A protein surface that mixes leucines with lysines poses an awkward chemical problem: a binder must cover the hydrocarbon without stranding the charges beside it. Such a surface, formed by helices and adjoining loops, was the site studied here on a nucleotidyl transferase family protein from Clostridium. All structures and binding effects described below were computed, not measured.

Target sequence: MDINDLYFLSVKLNEININWALGGSLLLYFNKILDNPRDIDILVNYEESKKVNDILCNYGECRNMNSKAPYETESFYNYKINNTEVDIIGSFKIAHERGIYSYILDEEAISQYISINNIQIPLSSIEDWYILYQLIPGREKKVSIIEEYFNENGVSNPKLIKRALDQPLPKSVIKKCLKLL

Starting binder, a 63-residue minibinder: MKITEEEVLEILREARELMSKDIKSAEEAREFIKNNKGFYAKVLKKQFGQFSEEELAKLIKRL

Predicted complex (target, then binder):
């Protein structure tokens, strides 16, 4: 992953004045949880996803992708911008045995801002991604790494874990969330 | 899906470890949950609606 591609993407996203947040492995990287992020994952609300796609298709290959089980995400666009894969995830949703979990992108969902060359980049939260990674098949290593981080540093945003518990979650996820509160 | 009273107690027995490192034993964890039973009853009610908050609070006191 090339940091200059993140900078370029962030400039374009800020210019169109939408609510967005950086997630996935780059969120973990900037919190010093992960060393080698490969992809850029961007969270947006569904109603803004077409506007984002209309801009970004000018700068790389663009694929509109249908959600496949367990994902119920309302829109999903994948791009190759320079040498970096970029996912634009519009209203992220995941089905599980007790219902559908919806990631909520609002003011409370932004844990911090980072600055790259005077461009502000909104970060999602480790707490939200802790829950998302437990629901995404095959992400057990990321769940474990985040648990180690919480054991060493505590939970900075317990309100986000409380908010997640307002939606149906698997029993195992409920137990892990209650351990943090 | 239905959950039993014993399953609720088991979730609570396994759940509490404060990441602030202030709780150092299972007994301290149970006492913390008992002292905050309203919060835990509310969460469990939202997740497992077959119980009332009052029923859950009474169950937590047995912890």

In the starting model, the binder's first helix ran past the target's Lys171, Lys175 and Leu178. Its second helix faced the target's Leu165 and Asp166, and ended near Arg98. Each candidate was made from the best design so far, called the parent, and compared with it.

The first candidate, R16H with V43G, was expected to lower affinity for the target. The binder's Arg16 had no lasting contact, whereas its Val43 rested against the target's Leu165. The candidate could not be placed reliably on the target, so its new contacts were unknown. Glycine removes the side chain and loosens a helix, making V43G the likelier cause, though it was not tested alone.

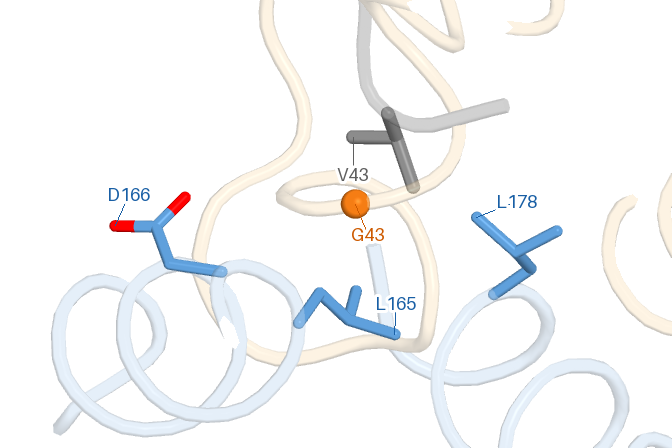
V43G overlaid on the parent's pose near the target's Leu165, Asp166 and Leu178, with the old side chain gray, the new one orange and target residues blue. Only one of the repeated predictions is pictured each time, with dashes for its possible hydrogen bonds; the text follows the consensus of the predictions, so the two can differ.

There was reason to expect that E14P with K21Q made binding weaker. The binder's Glu14 had formed a salt bridge with the target's Lys175, while Lys21 only grazed the target's Asn151 and Glu152. No dependable complex emerged. Proline lacks both the charge and the backbone NH needed within a helix, and either loss could have mattered.

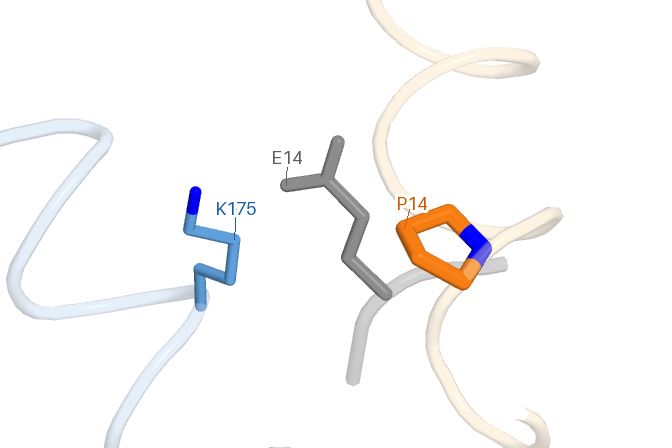
E14P overlaid on the parent's pose beside the target's Lys175.

For this binder, E7V, I11E, A15R and M19F together were predicted to hinder binding. All lay in the first helix, where Glu7 had paired with the target's Lys171, Ile11 had met Lys175, Ala15 had met Leu178, and Met19 had met Phe150, Asn151 and Leu180. The new arrangement was uncertain. Removing a salt bridge while putting charges at nonpolar contacts offered several explanations that could not be separated.

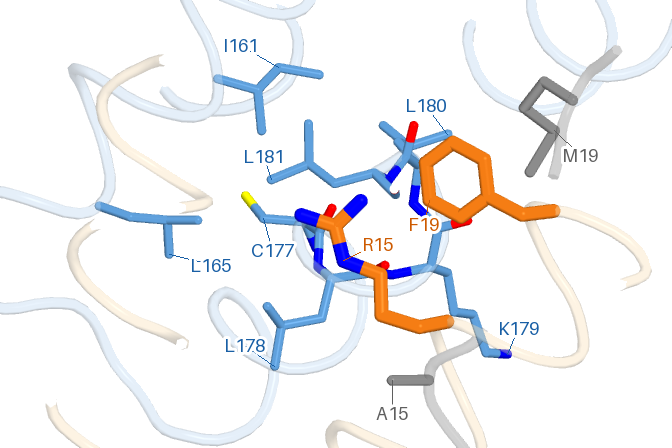
M19F and A15R overlaid on the parent's pose near the target's Leu178, Lys179, Leu180 and Leu181.

Introduced alone, I11Q was a predicted setback for binding. The binder's Ile11 had lain against the target's Lys175, and with glutamine no clear binding mode was found. Lysine carries its charge at the end of a hydrocarbon stem, and isoleucine probably covered that stem better than a polar amide could.

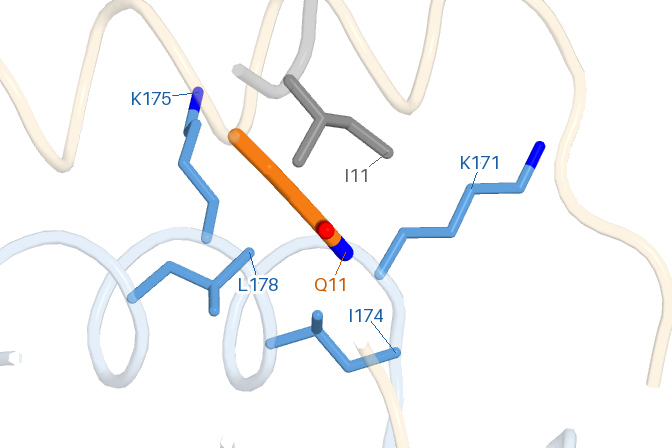
I11Q overlaid on the parent's pose near the target's Lys171, Ile174, Lys175 and Leu178.

F48D likely disfavored complex formation. The binder's Phe48, in the loop after the second helix, had leaned on the target's Arg98 and Ile174. Aspartate might seem a natural partner for arginine, but the model established no such pairing, nor any secure pose. A small charged group was presumably a poor cover for Ile174.

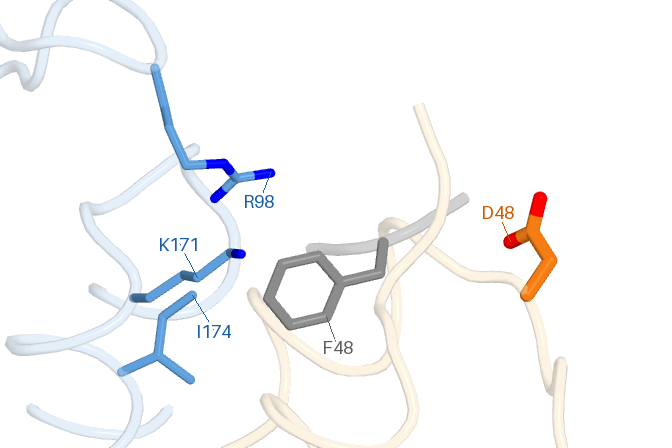
F48D overlaid on the parent's pose near the target's Arg98, Lys171 and Ile174.

Put simply, F39L with Q47N was predicted to make the binder stick less tightly. Phe39 had contacted the target's Lys162 and Leu181. The binder's Gln47 had hydrogen-bonded to the target's Arg98 and to the backbone of Leu165, Gln167 and Leu169, while nestling against Pro168 and Ile174. The candidate's pose was unresolved. Asparagine keeps the amide but is one carbon shorter, perhaps too short for that network, although F39L could also have contributed.

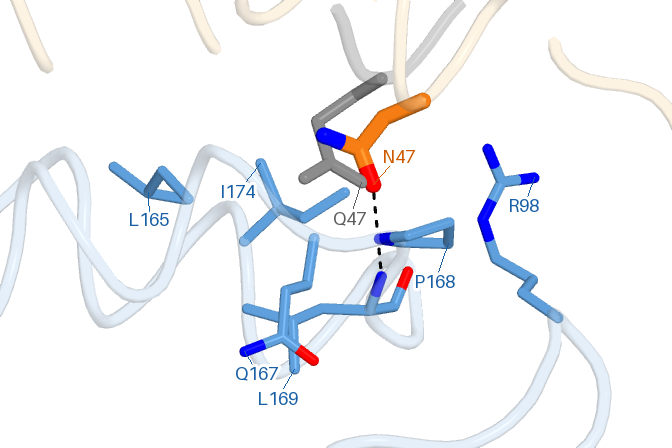
Q47N with the target's Arg98, Leu165, Gln167, Pro168 and Leu169.

F48W was expected to reduce affinity. Tryptophan preserved the aromatic character that the binder's Phe48 presented to the target's Arg98 and Ile174, yet it gave no trustworthy complex. Taken with the aspartate result, this suggested that the position was sensitive to size and shape as well as polarity.

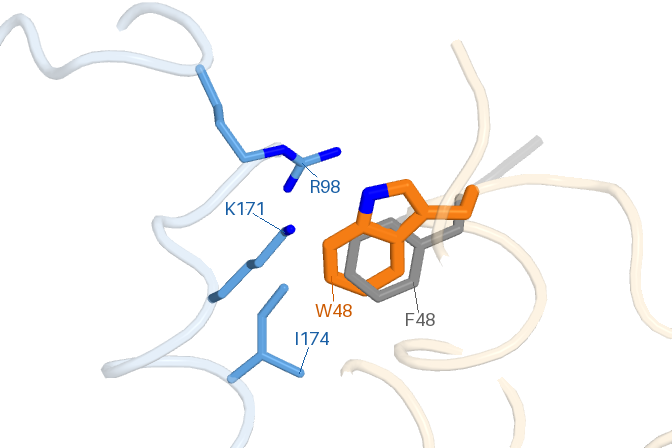
F48W overlaid on the parent's pose near the target's Arg98 and Ile174.

R16L with Q47V gave reason to expect weaker binding. Arg16 again had no steady contact to lose, but valine has no side-chain group to replace the hydrogen bonds from Gln47 to the target's backbone. Although the new contacts could not be determined, leaving those backbone groups without a partner was a plausible cost.

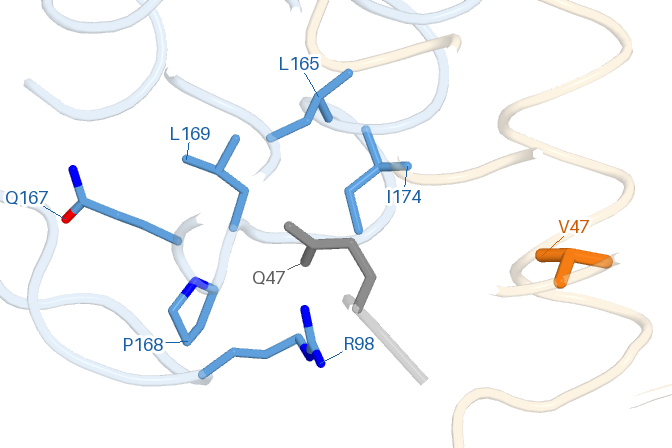
Q47V overlaid on the parent's pose near the target's Arg98, Leu165, Gln167 and Leu169.

For this binder, M19K was predicted to help binding greatly. Met19, in the first helix, had touched the target's Phe150, Asn151 and Leu180. Lys19 instead formed a hydrogen bond to the backbone of the target's Lys179, close to the end of the chain. Even on a lysine-rich surface, an added amine can find a partner in a carbonyl oxygen, and this directional contact may have helped fix the helix in place. The candidate became the parent.

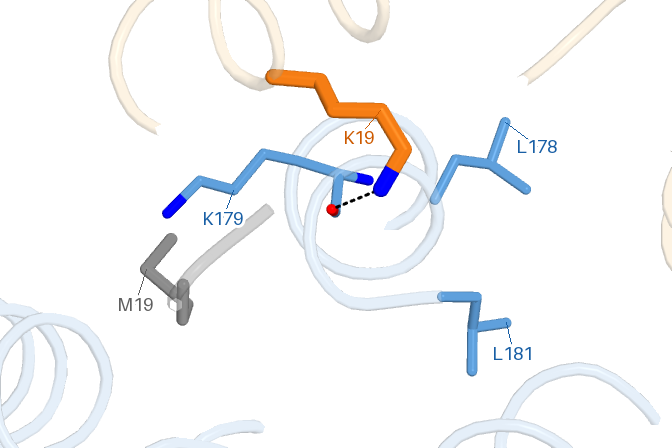
M19K, with the old binder overlaid on the new pose, near the target's Leu178, Lys179 and Leu181.

Introduced into this parent, E14Y with L18Q was a large predicted setback. The binder's Glu14 had supplied the salt bridge to the target's Lys175, and its Leu18 had lain across Lys175, Lys176 and Lys179. The candidate had no well-defined pose. The pair probably sacrificed both ways of engaging lysine, an acid for the tip and a nonpolar group for the stem.

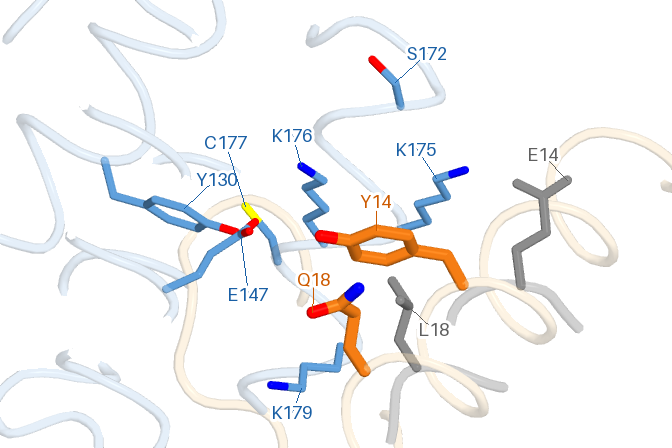
E14Y and L18Q overlaid on the parent's pose near the target's Lys175, Lys176 and Lys179.

I3S, E7W, L12V and L18S together likely disfavored complex formation strongly. The binder's Ile3 and Glu7 had engaged the target's Lys171 through nonpolar contact and charge respectively, Leu12 had just brushed Leu178, and Leu18 had covered the neighboring lysines. No reliable complex remained. Loss of lysine contacts was again a reasonable explanation, but no single change could be blamed.

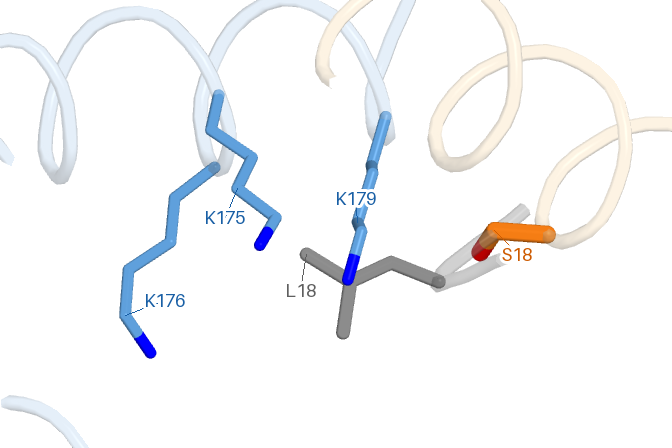
L18S with the target's Lys175, Lys176 and Lys179.

The combination of E14D, K19R, Y40F and I60V was predicted to make the binder stick far less tightly, conservative though each change was. Glu14 had paired with the target's Lys175, and Lys19 with the backbone of Lys179. Tyr40, in the second helix, had touched the target's Leu178 and Leu181 and hydrogen-bonded to the latter's backbone. Ile60, in the third helix, had no regular contact. With the new pose in doubt, the contacts could not identify the cause.

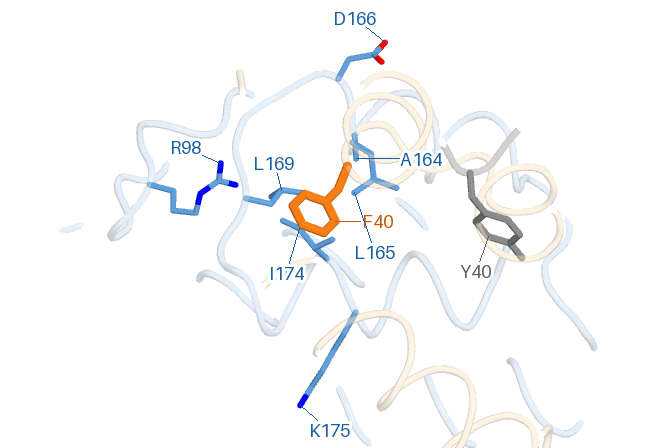
Y40F overlaid on the parent's pose, with the target's Leu165, Leu169, Ile174 and Lys175.

K19R with Q47M was expected to lower affinity sharply. The binder's Lys19 and Gln47 had both hydrogen-bonded to the target's backbone, and the candidate could not be positioned with any certainty. Methionine approximates glutamine's length without its amide, while arginine replaces a compact amine with a broad, flat group. Either could have disrupted a backbone contact.

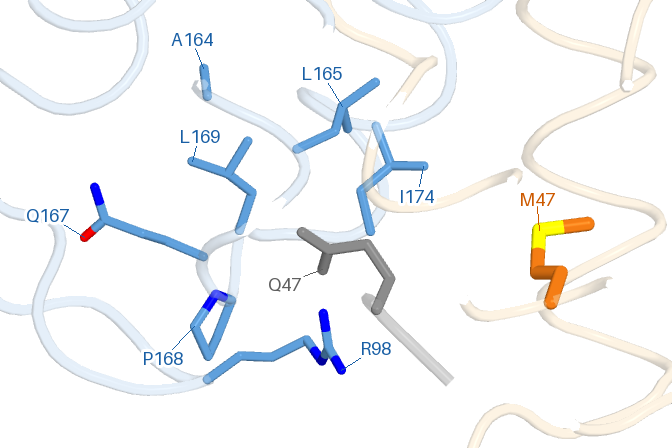
Q47M overlaid on the parent's pose near the target's Arg98, Leu165, Gln167 and Leu169.

There was reason to expect that A15L with K19Y made binding much weaker. The binder's Ala15 had sat against the target's Lys175 and Leu178, and its Lys19 had reached the backbone of Lys179. No convincing pose was obtained. Leucine may have crowded the space that alanine occupied, and tyrosine may have been unable to reproduce the lysine's hydrogen bond.

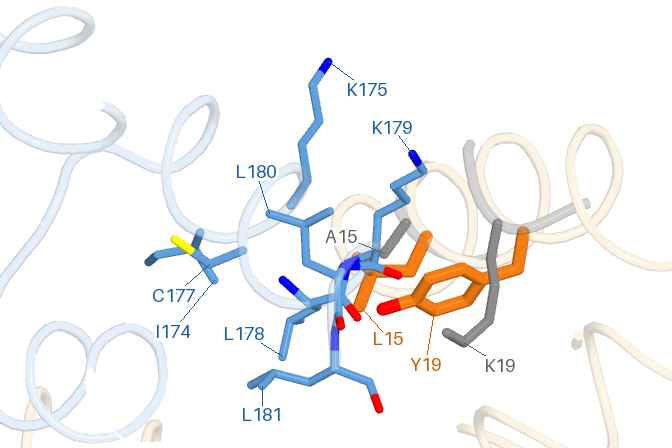
A15L and K19Y overlaid on the parent's pose near the target's Lys175, Leu178 and Lys179.

K2P, D22S, F39M and V43I together were predicted to help binding. The binder's Ile43 kept the valine's contact with the target's Leu165 and also reached Leu178. Met39 met the target's Lys162 and Leu181 more lightly than phenylalanine had, while the binder's unchanged Phe32 gained contact with Leu181. Position 2 had no steady contact before or after, and Ser22, like the aspartate, only skimmed the target's Asn151 and Lys179. Better filling between the leucines was a plausible explanation, but the credit belonged to the set, and all four changes were carried forward.

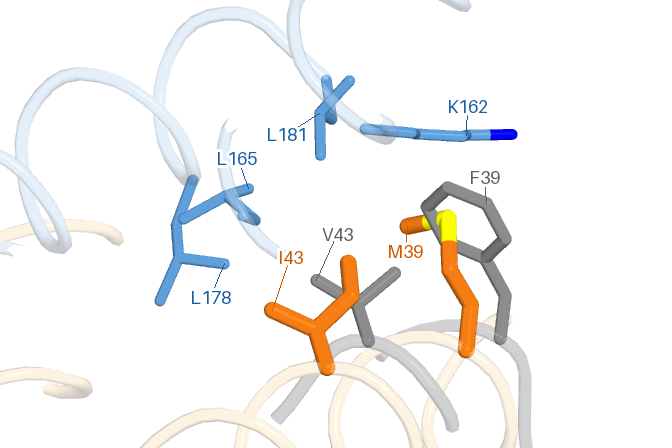
V43I and F39M with the target's Lys162, Leu165, Leu178 and Leu181.

Introduced into that parent, S20A with Y40F was a predicted improvement. Neither residue at binder position 20 held a contact with the target. Phe40 rested on the target's Leu178 as tyrosine had, and the binder's Met39 settled against Leu181. In this parent Tyr40 no longer showed its hydrogen bond, so its hydroxyl may have been dispensable, and alanine may have steadied the first helix. Both changes were kept. Y40F had earlier accompanied a predicted loss, a reminder that a combined result does not describe each member.

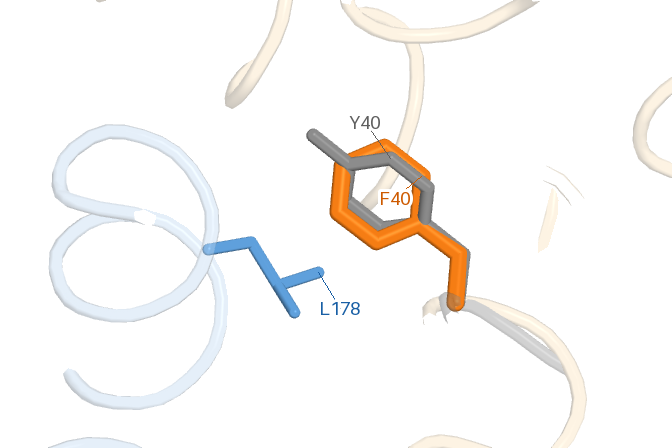
Y40F beside the target's Leu178.

E7D, M39F, K46N and Q47R together likely disfavored complex formation by a wide margin. The binder's Glu7 and Lys46 had made salt bridges with the target's Lys171 and Asp166, Met39 had touched Leu181, and Gln47 had held its backbone network. The new pose was indeterminate. Asparagine removed the charge facing Asp166, and arginine put a bulky cation near the target's Arg98, but their individual costs were unknown.

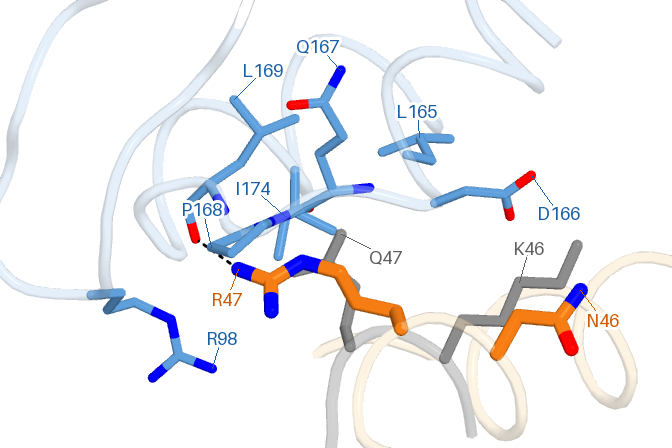
Q47R and K46N with the target's Arg98, Leu165, Asp166 and Gln167.

Put simply, E14D was predicted to leave the binder sticking about as tightly as before. Asp14 retained both the close contact and the salt bridge with the target's Lys175, whose flexibility probably accommodated the shorter acid. The parent, with Glu14, was retained.

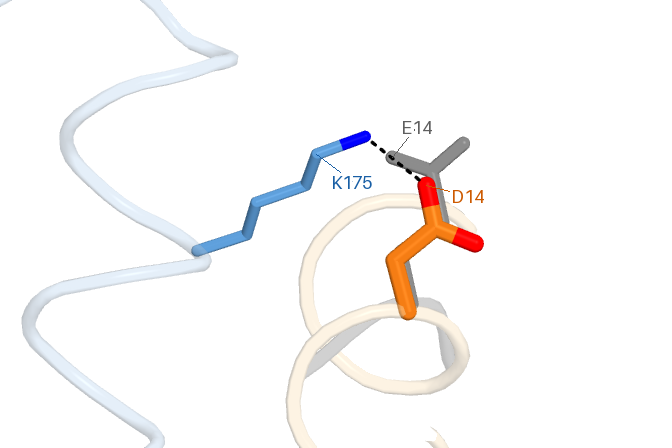
E14D beside the target's Lys175.

The best design overall carried K2P, M19K, S20A, D22S, F39M, Y40F and V43I, and was predicted to bind far better than the starting binder. Its interface was modelled with confidence and included a hydrogen bond from its Ser22 to the target's Asn151.

Final binder sequence: MPITEEEVLEILREARELKAKSIKSAEEAREFIKNNKGMFAKILKKQFGQFSEEELAKLIKRL

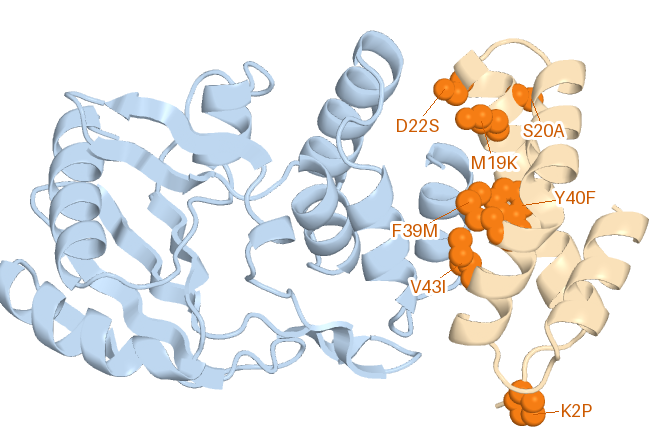
The whole final complex, with the target pale blue, the binder pale orange and side chains that differ from the start as orange spheres.

Against this target, the predictions favored meeting the lysines at both tip and stem. Acids at binder positions 7 and 14 paired with the target's Lys171 and Lys175, with either acid serving at 14, while Ile3, Ile11 and Leu18 supplied nonpolar cover. They favored a small Ala15 against the target's Leu178, and the hydrophobic binder residues Phe32, Met39, Phe40 and Ile43 over its Leu165, Leu178 and Leu181. The preferred polar anchors were the binder's Lys19 and Gln47, directed at exposed target backbone, and its Lys46, opposite the target's Asp166. Phenylalanine at binder position 48 suited the target's Arg98 and Ile174.

The clearest changes to avoid, each predicted to weaken binding on its own, were glutamine at binder position 11 and aspartate or tryptophan at 48. Combined changes also argued, less directly, against replacing Lys19 or Gln47, enlarging Ala15, making Leu18 polar, or placing proline at 14 or glycine at 43.